# Designing an antibody Fv against the divalent cation tolerance protein from Hyphomicrobiales

Target (residues unprefixed): MADDTPVLVYSTFPDTASARAAAGVLVRERLAACVNMIPGMKSVYVWKGNVEENTEIVFIAKTMQTRSDAVMATIRKYHPYDEPALIVLPTAGGAQSFCDWIEEQVAG

Starting Fv (heavy chain H: and light chain L:, each numbered sequentially): VH: QVQLQQPGTDLVKPGASVKLSCKASGYTFTRYYMHWVKQRPGQGLEWIGNIAPGNGKINQNEKFKNKATLTVDKSSSTAYMHLSSLTSEDSAVYYCAILNGDFTYWGQGTTLTVSS VL: DIVMTQSQKFMSTSVGDRVSVTCKASQNINDYVAWYQQKPGQSPKALIYSASTRHSGVPDRFTGSGSGTDFTLTISDVQSEDLTEYFCEQYYDLRSTFGGGTKLEIK

Structure prediction before any mutation:
Amino acid sequence: MADDTPVLVYSTFPDTASARAAAGVLVRERLAACVNMIPGMKSVYVWKGNVEENTEIVFIAKTMQTRSDAVMATIRKYHPYDEPALIVLPTAGGAQSFCDWIEEQVAG
Amino acid sequence: QVQLQQPGTDLVKPGASVKLSCKASGYTFTRYYMHWVKQRPGQGLEWIGNIAPGNGKINQNEKFKNKATLTVDKSSSTAYMHLSSLTSEDSAVYYCAILNGDFTYWGQGTTLTVSS
Amino acid sequence: DIVMTQSQKFMSTSVGDRVSVTCKASQNINDYVAWYQQKPGQSPKALIYSASTRHSGVPDRFTGSGSGTDFTLTISDVQSEDLTEYFCEQYYDLRSTFGGGTKLEIK
């Protein structure tokens, strides 16, 4: 089998409405089995020579590797940034029934 | 500190166009949607639309589809709203705002008067 | 679009009273509600976000409550400067919408 495995697509959002819009489309169009949206994350980074801190939403879409490009394209469509954080995280495994559920939800 | 700076007044004739500005400072301009809100004298707040300064994406109230055009200039951290074919119904205060829960800020508003 | 309804356009109250301003959403919006105060000739001032969280510097007498569709802004121990107008807003959707406003007047 072409090794289609569960993956997590990680992103961060500055606003709840954009995150929910992306999550809703991903689930409705069967691109992700579910999306975790975790508010209250503090990001720390350097901007114009200064360390800055902002509050963001962690966004994790549970999907299959073969869907990950479409997931990232959809997140970009609803994201207010030009270059949003978009990272595919591979999995080393998972509970079989949960992995099967992910695959079923995105199978079309 | 976050500031959204708008000109205080503008007086225009019916049928003309106007370009309202909102200069942002004190935060990363490309991070949050910029919203535009209309308030006619003695009336409530009416959402016009918003624009994501990072990529230019727009969400807009259908009522204003043929009235208002939203743009940004990232280099000057300035949002613009172009209002066309002005009538007396367009006389109002126009606010720019960030409307994002805990990160919420309003400009002081531009009072637009369309006078025959 | 999500309709936000403030059924009371005007409310009469007195200094020292407790008053509640209500707002109803046309659908479940969880807690994505903000409340604003607006004095004549001024821009709106943010009071509450996430239905119940006060913005920094907002007096304790302003309390937000509710979730889902029914939301309340309560002002305890009303002060003379509180006799002005209040708006709710939903930021659940990318297309934000506002309630029609409630003006508090002296009884």

All structures and binding effects described here were computed, not measured.

## Trial 1

Substituting L to W at position L:94 was predicted to impair binding severely. In CDR-L3, leucine had rested against the helical residues A17 and S18, whereas tryptophan reached A21 instead. Contacts also shifted in CDR-H1, suggesting that the bulky ring disturbed the wider fit. The starting design remained the baseline.

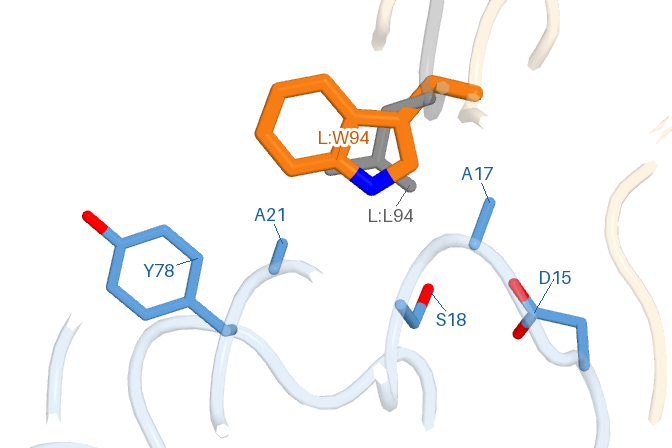
L to W at L:94 near target D15, A17, S18, A21 and Y78, with the old side chain gray, the new one orange and target residues blue. Here and below, any dashes link polar atoms that lie close in one sampled model; the text follows the consensus of the predictions, so the two can differ.

## Trial 2

N to Q at position H:55, Y to R at L:92 and D to Q at L:93 were together expected to reduce affinity sharply, and were discarded. In the baseline, H:N55 of CDR-H2 hydrogen-bonded to the backbone of H79 and Y81, L:Y92 lay against R20, and L:D93 only grazed the target. The variant could not be placed reliably, so a longer amide or repulsion from R20 remained only possible causes.

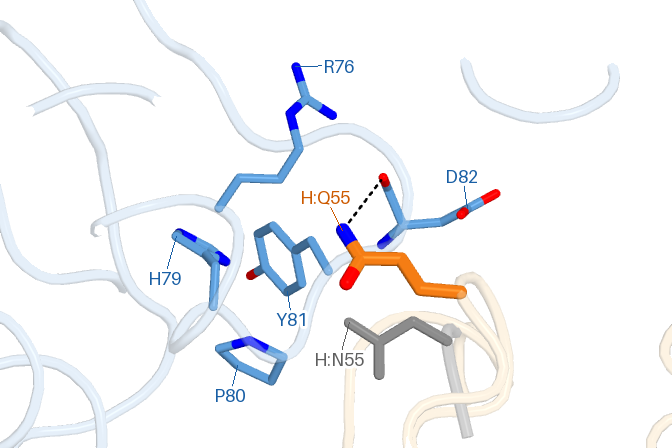
N to Q at H:55, with target H79, P80 and Y81.

## Trial 3

Y to E at position L:32 was predicted to improve binding and entered the baseline. This CDR-L1 tyrosine had leaned on T16; glutamate formed a salt bridge with R20. Pairing with that positive charge probably explained the gain, although H:R31 and H:N100 each lost a packing contact.

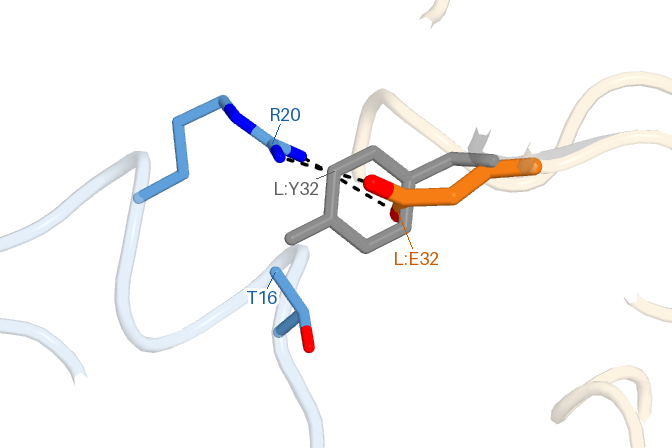
Y to E at L:32, with target T16 and R20.

## Trial 4

T to D at position H:28 and G to D at H:54 were jointly expected to enhance affinity, and both were kept. In CDR-H1, H:D28 retained threonine's packing against W47 and added a hydrogen bond to it. Where glycine had hardly reached the target, H:D54 met Y81 and hydrogen-bonded to the D82 backbone. Either substitution, or both, could have supplied the benefit.

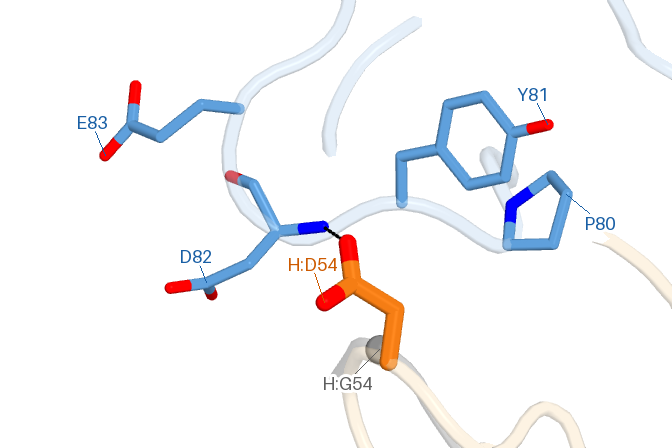
G to D at H:54, with target P80, Y81, D82 and E83.

## Trial 5

Combining N to Y at position H:55 with L to N at L:94 was predicted to be strongly deleterious, and the baseline stood. Tyrosine still touched P80 and D82 but lost asparagine's hydrogen bonds to the backbone of H79, P80 and Y81. L:N94 gained hydrogen bonds to S18. Losing a compact amide suited to exposed backbone was a plausible cause, though not an isolated one.

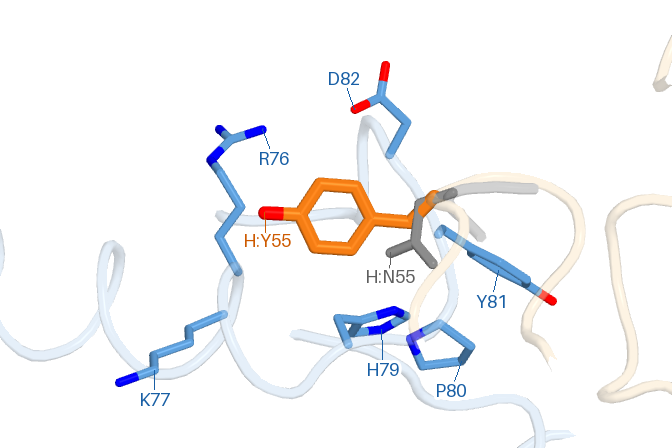
N to Y at H:55, with target H79, P80, Y81 and D82.

## Trial 6

D to I at position H:28 was predicted to be neutral and was not adopted. Isoleucine gave up the hydrogen bond to W47 but spread across the strand residues Y45, W47 and E52, while contacts with P14 were lost elsewhere. Broader nonpolar packing apparently balanced those losses.

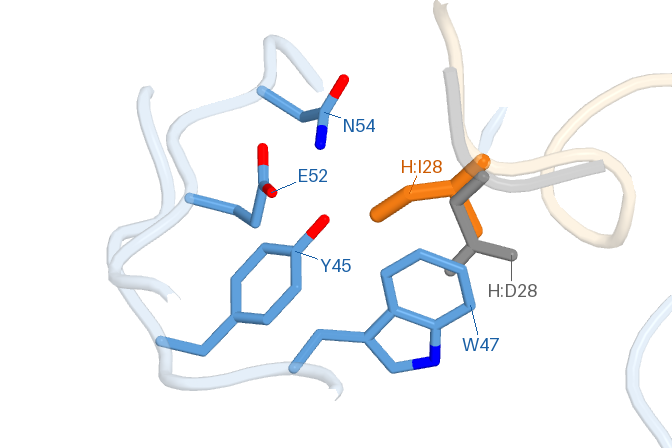
D to I at H:28, with target Y45, W47, E52 and N54.

## Trial 7

A large drop in affinity was predicted for A to K at position H:52 with L to V at L:94, so neither was kept. Alanine had sat against P80, and leucine against A17 and S18. No dependable binding geometry emerged. A long, charged lysine may have crowded P80, but the shorter valine could also have contributed.

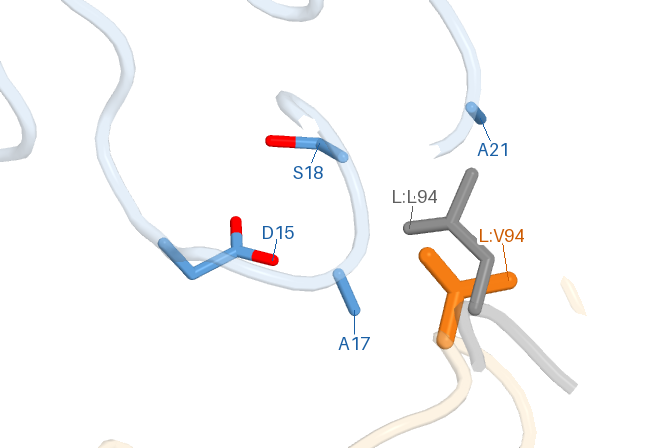
L to V at L:94, with target A17, S18 and A21.

## Trial 8

N to Y at position H:55 and K to W at H:57 were predicted to impair binding greatly and were dropped. They replaced the asparagine that bound the H79–Y81 backbone and the lysine that bound the K77 backbone beside Y78. With no credible model of the complex, the new contacts were unknown, but tyrosine at H:55 had again accompanied a large predicted loss.

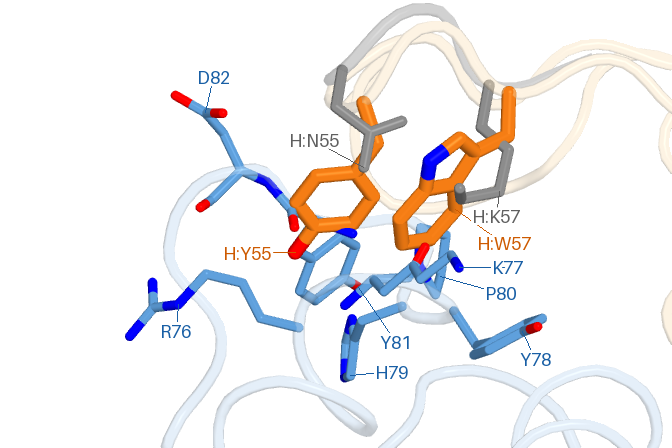
N to Y at H:55 and K to W at H:57 near target K77 to D82, overlaid on the earlier design's pose.

## Trial 9

Y to H at position H:32, D to G at H:54 and Y to W at L:92 were expected to leave affinity about unchanged, and the baseline stayed. Histidine lost tyrosine's packing on P14 and hydrogen bond to N54, and glycine withdrew from Y81 and the D82 backbone. Tryptophan preserved both the packing and the backbone hydrogen bond to R20. The lost contacts seemed dispensable, unless the substitutions offset one another.

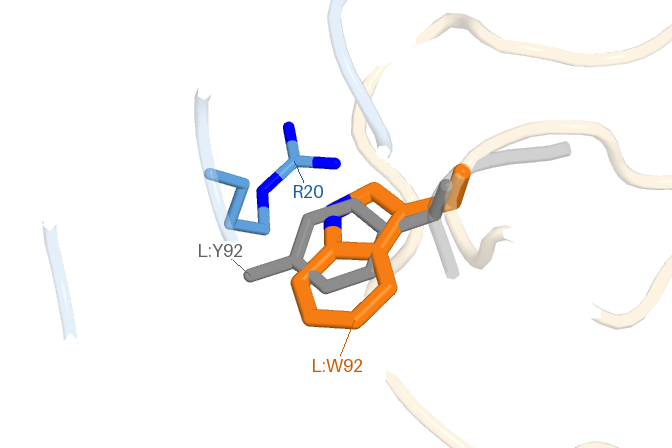
Y to W at L:92, with target R20.

## Trial 10

Together, K to E at position H:57, Y to W at L:92 and D to I at L:93 were predicted to be highly deleterious and were set aside. The variant's placement was too uncertain to assign contacts. Since L:W92 had been tolerated in trial 9, suspicion fell on the other substitutions. Glutamate could not replace lysine as a donor to the K77 backbone, while L:D93 had only brushed A17.

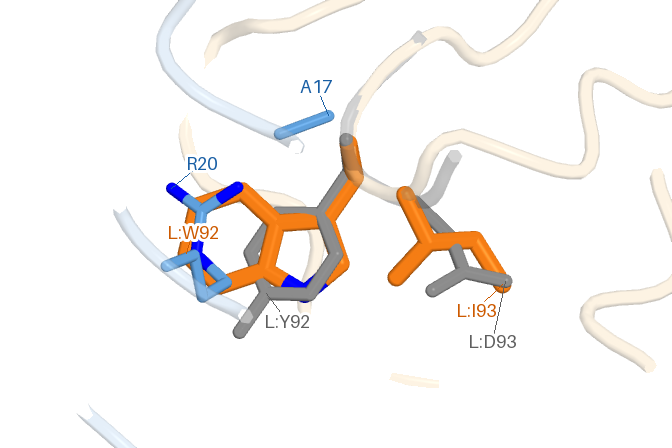
Y to W at L:92 and D to I at L:93 near target A17 and R20, overlaid on the earlier design's pose.

## Trial 11

Y to T at position H:32, K to R at H:57 and L to F at L:94 were expected to reduce affinity, so none was retained. Threonine scarcely reached P14 and lost the bond to N54. Arginine stayed against Y78 without bonding to K77, and phenylalanine made only glancing contact with A17. H:R31 also lost its salt bridge to E56, leaving several possible causes.

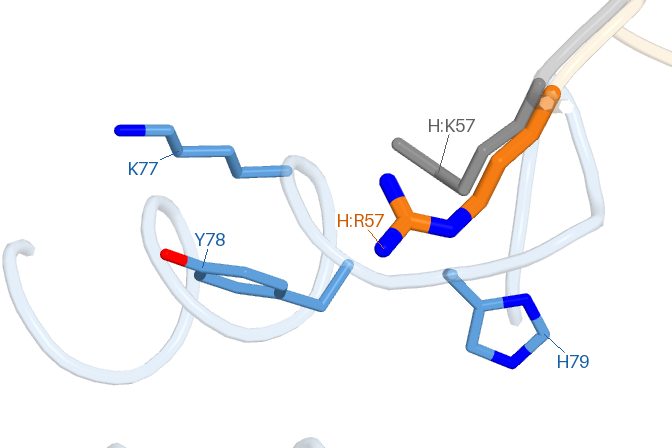
K to R at H:57, with target K77, Y78 and H79.

## Trial 12

On its own, Y to H at position H:32 was predicted to be neutral and was not carried forward. Histidine left P14 and only skimmed N54, while H:R31 traded packing on Y45 and N54 for Y81. Tyrosine's contacts therefore appeared replaceable.

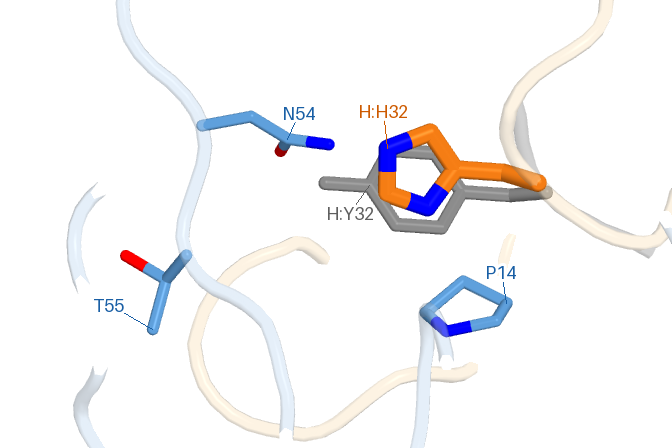
Y to H at H:32, with target P14, N54 and T55.

## Trial 13

Y to R at position H:33, E to Y at L:32 and Y to W at L:92 were predicted to impair binding severely, leaving the baseline in place. Arginine exchanged the CDR-H1 tyrosine's packing on P80 for a hydrogen bond to S18. L:Y32 hydrogen-bonded to R20 but could not form the salt bridge, and L:W92 lacked the backbone bond to R20. Weaker holds on both P80 and R20 may have combined.

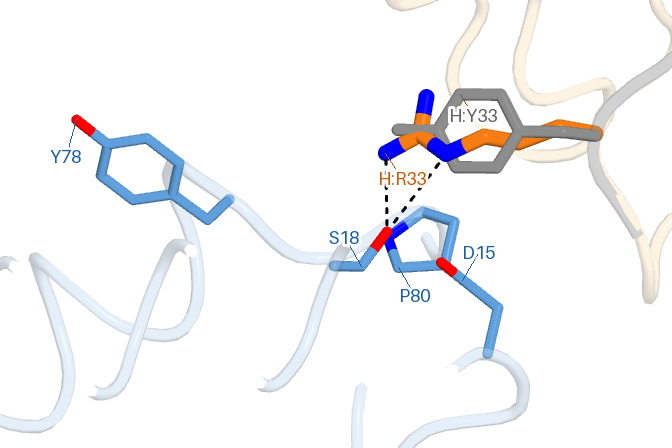
Y to R at H:33, with target D15, S18, Y78 and P80.

## Trial 14

No appreciable change in affinity was expected from N to G at position L:30 with Y to W at L:92, and neither was adopted. Glycine lost only asparagine's marginal contact with R20, while tryptophan reproduced tyrosine's interactions there. Either aromatic ring seemed able to support the arginine side chain.

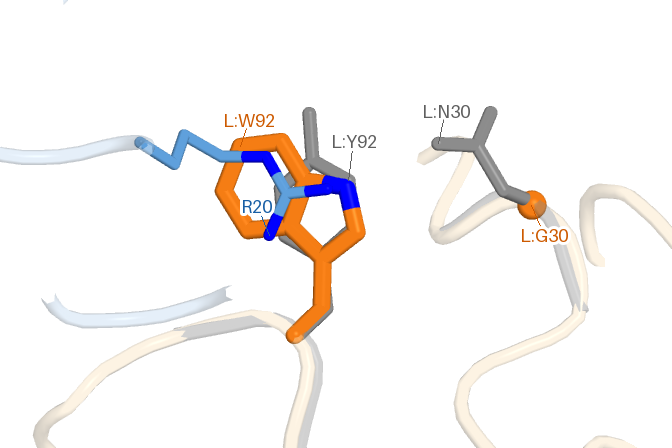
N to G at L:30 and Y to W at L:92, with target R20.

## Trial 15

D to I at position H:28, Y to H at H:32 and Y to W at H:33 were predicted to be beneficial, and all joined the baseline. Isoleucine again covered Y45, W47 and E52, and histidine again made little contact. Tryptophan kept tyrosine's packing on P80 and added hydrogen bonds to D15 and S18. Because the first two substitutions had each been neutral alone, H:W33 was the likeliest contributor, although it was never tested separately.

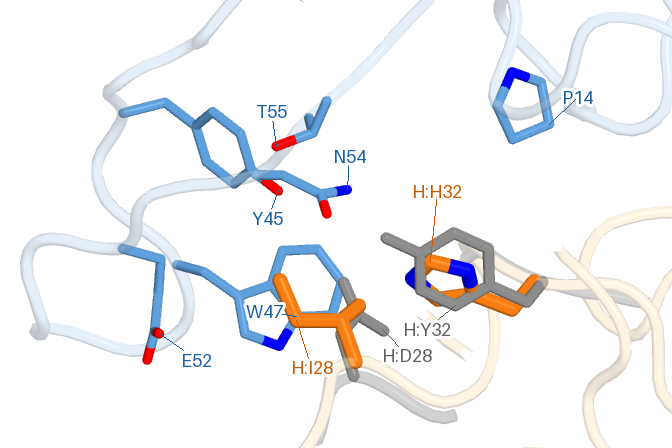
D to I at H:28 and Y to H at H:32, with target P14, Y45, W47, E52 and N54.

## Trial 16

K to W at position H:57 with E to Y at L:32 was expected to reduce affinity and was not kept. Tryptophan covered Y78, H79 and P80 but lost the bond to K77, and neighboring H:N55 lost its bond to Y81. L:Y32 lay against T16 and R20 without a salt bridge. Extra aromatic packing apparently did not repay the polar losses, consistent with trial 3.

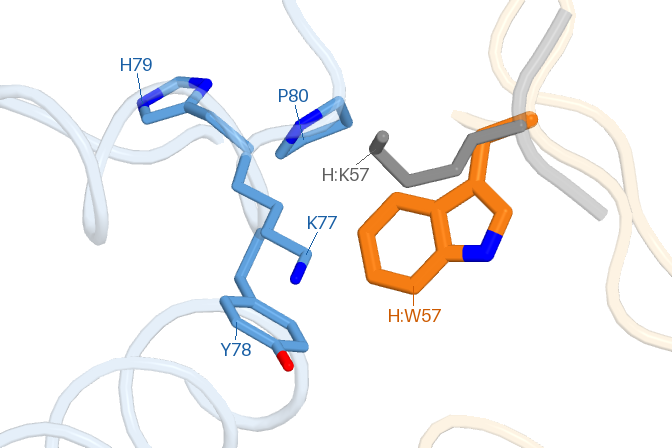
K to W at H:57, with target K77, Y78, H79 and P80.

## Trial 17

A to L at position H:52 and Y to E at L:92 were predicted to be strongly deleterious, and both were discarded. Glutamate kept its contacts with R20 and added a salt bridge, while leucine extended from P80 to Y81. However, H:W33 lost its bond to S18 and H:N55 its bond to H79. Leucine may have displaced these neighbors, or the aromatic ring at L:92 may have mattered more than another charge pair.

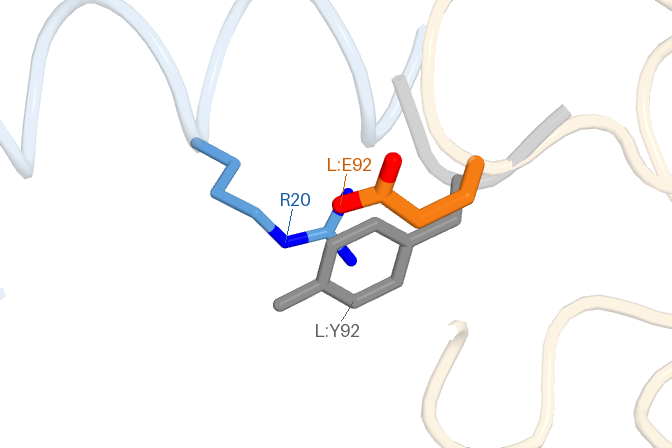
Y to E at L:92, with target R20.

## The final design

The best design came from trial 15 and was predicted to bind far better than the start, with a confidently modelled interface. It carried H:I28, H:H32, H:W33, H:D54 and L:E32.

Final sequence: VH: QVQLQQPGTDLVKPGASVKLSCKASGYIFTRHWMHWVKQRPGQGLEWIGNIAPDNGKINQNEKFKNKATLTVDKSSSTAYMHLSSLTSEDSAVYYCAILNGDFTYWGQGTTLTVSS VL: DIVMTQSQKFMSTSVGDRVSVTCKASQNINDEVAWYQQKPGQSPKALIYSASTRHSGVPDRFTGSGSGTDFTLTISDVQSEDLTEYFCEQYYDLRSTFGGGTKLEIK

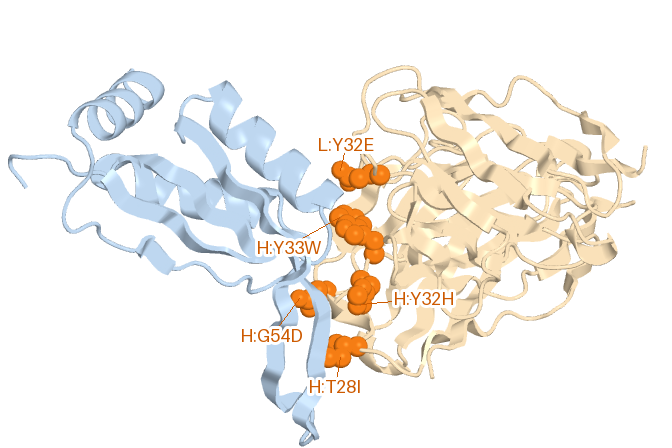
The final complex, with the target pale blue, the binder pale orange and side chains that differ from the start as orange spheres.

## What the predictions favored

Around the target's H79–D82 loop, the predictions favored a small H:A52 against P80, a compact H:N55 amide bonding to the backbone, and H:K57 reaching the adjacent K77. An aromatic H:33 covered P80, with tryptophan also linking D15 and S18. H:D54 added contacts but did not appear essential.

On the helix bearing R20, they favored an acidic L:32, the only substitution predicted to improve binding alone, along with an aromatic L:92 and leucine at L:94. H:R31 against Y81 and H:N100 beside P14 and D15 completed the interface but were never varied. H:28 accepted aspartate or isoleucine, and H:32 tyrosine or histidine.

The predictions argued against tryptophan at L:94 and against giving up the R20 salt bridge. They also disfavored enlarging H:52 or H:55 and replacing H:K57, although that evidence came only from combined substitutions.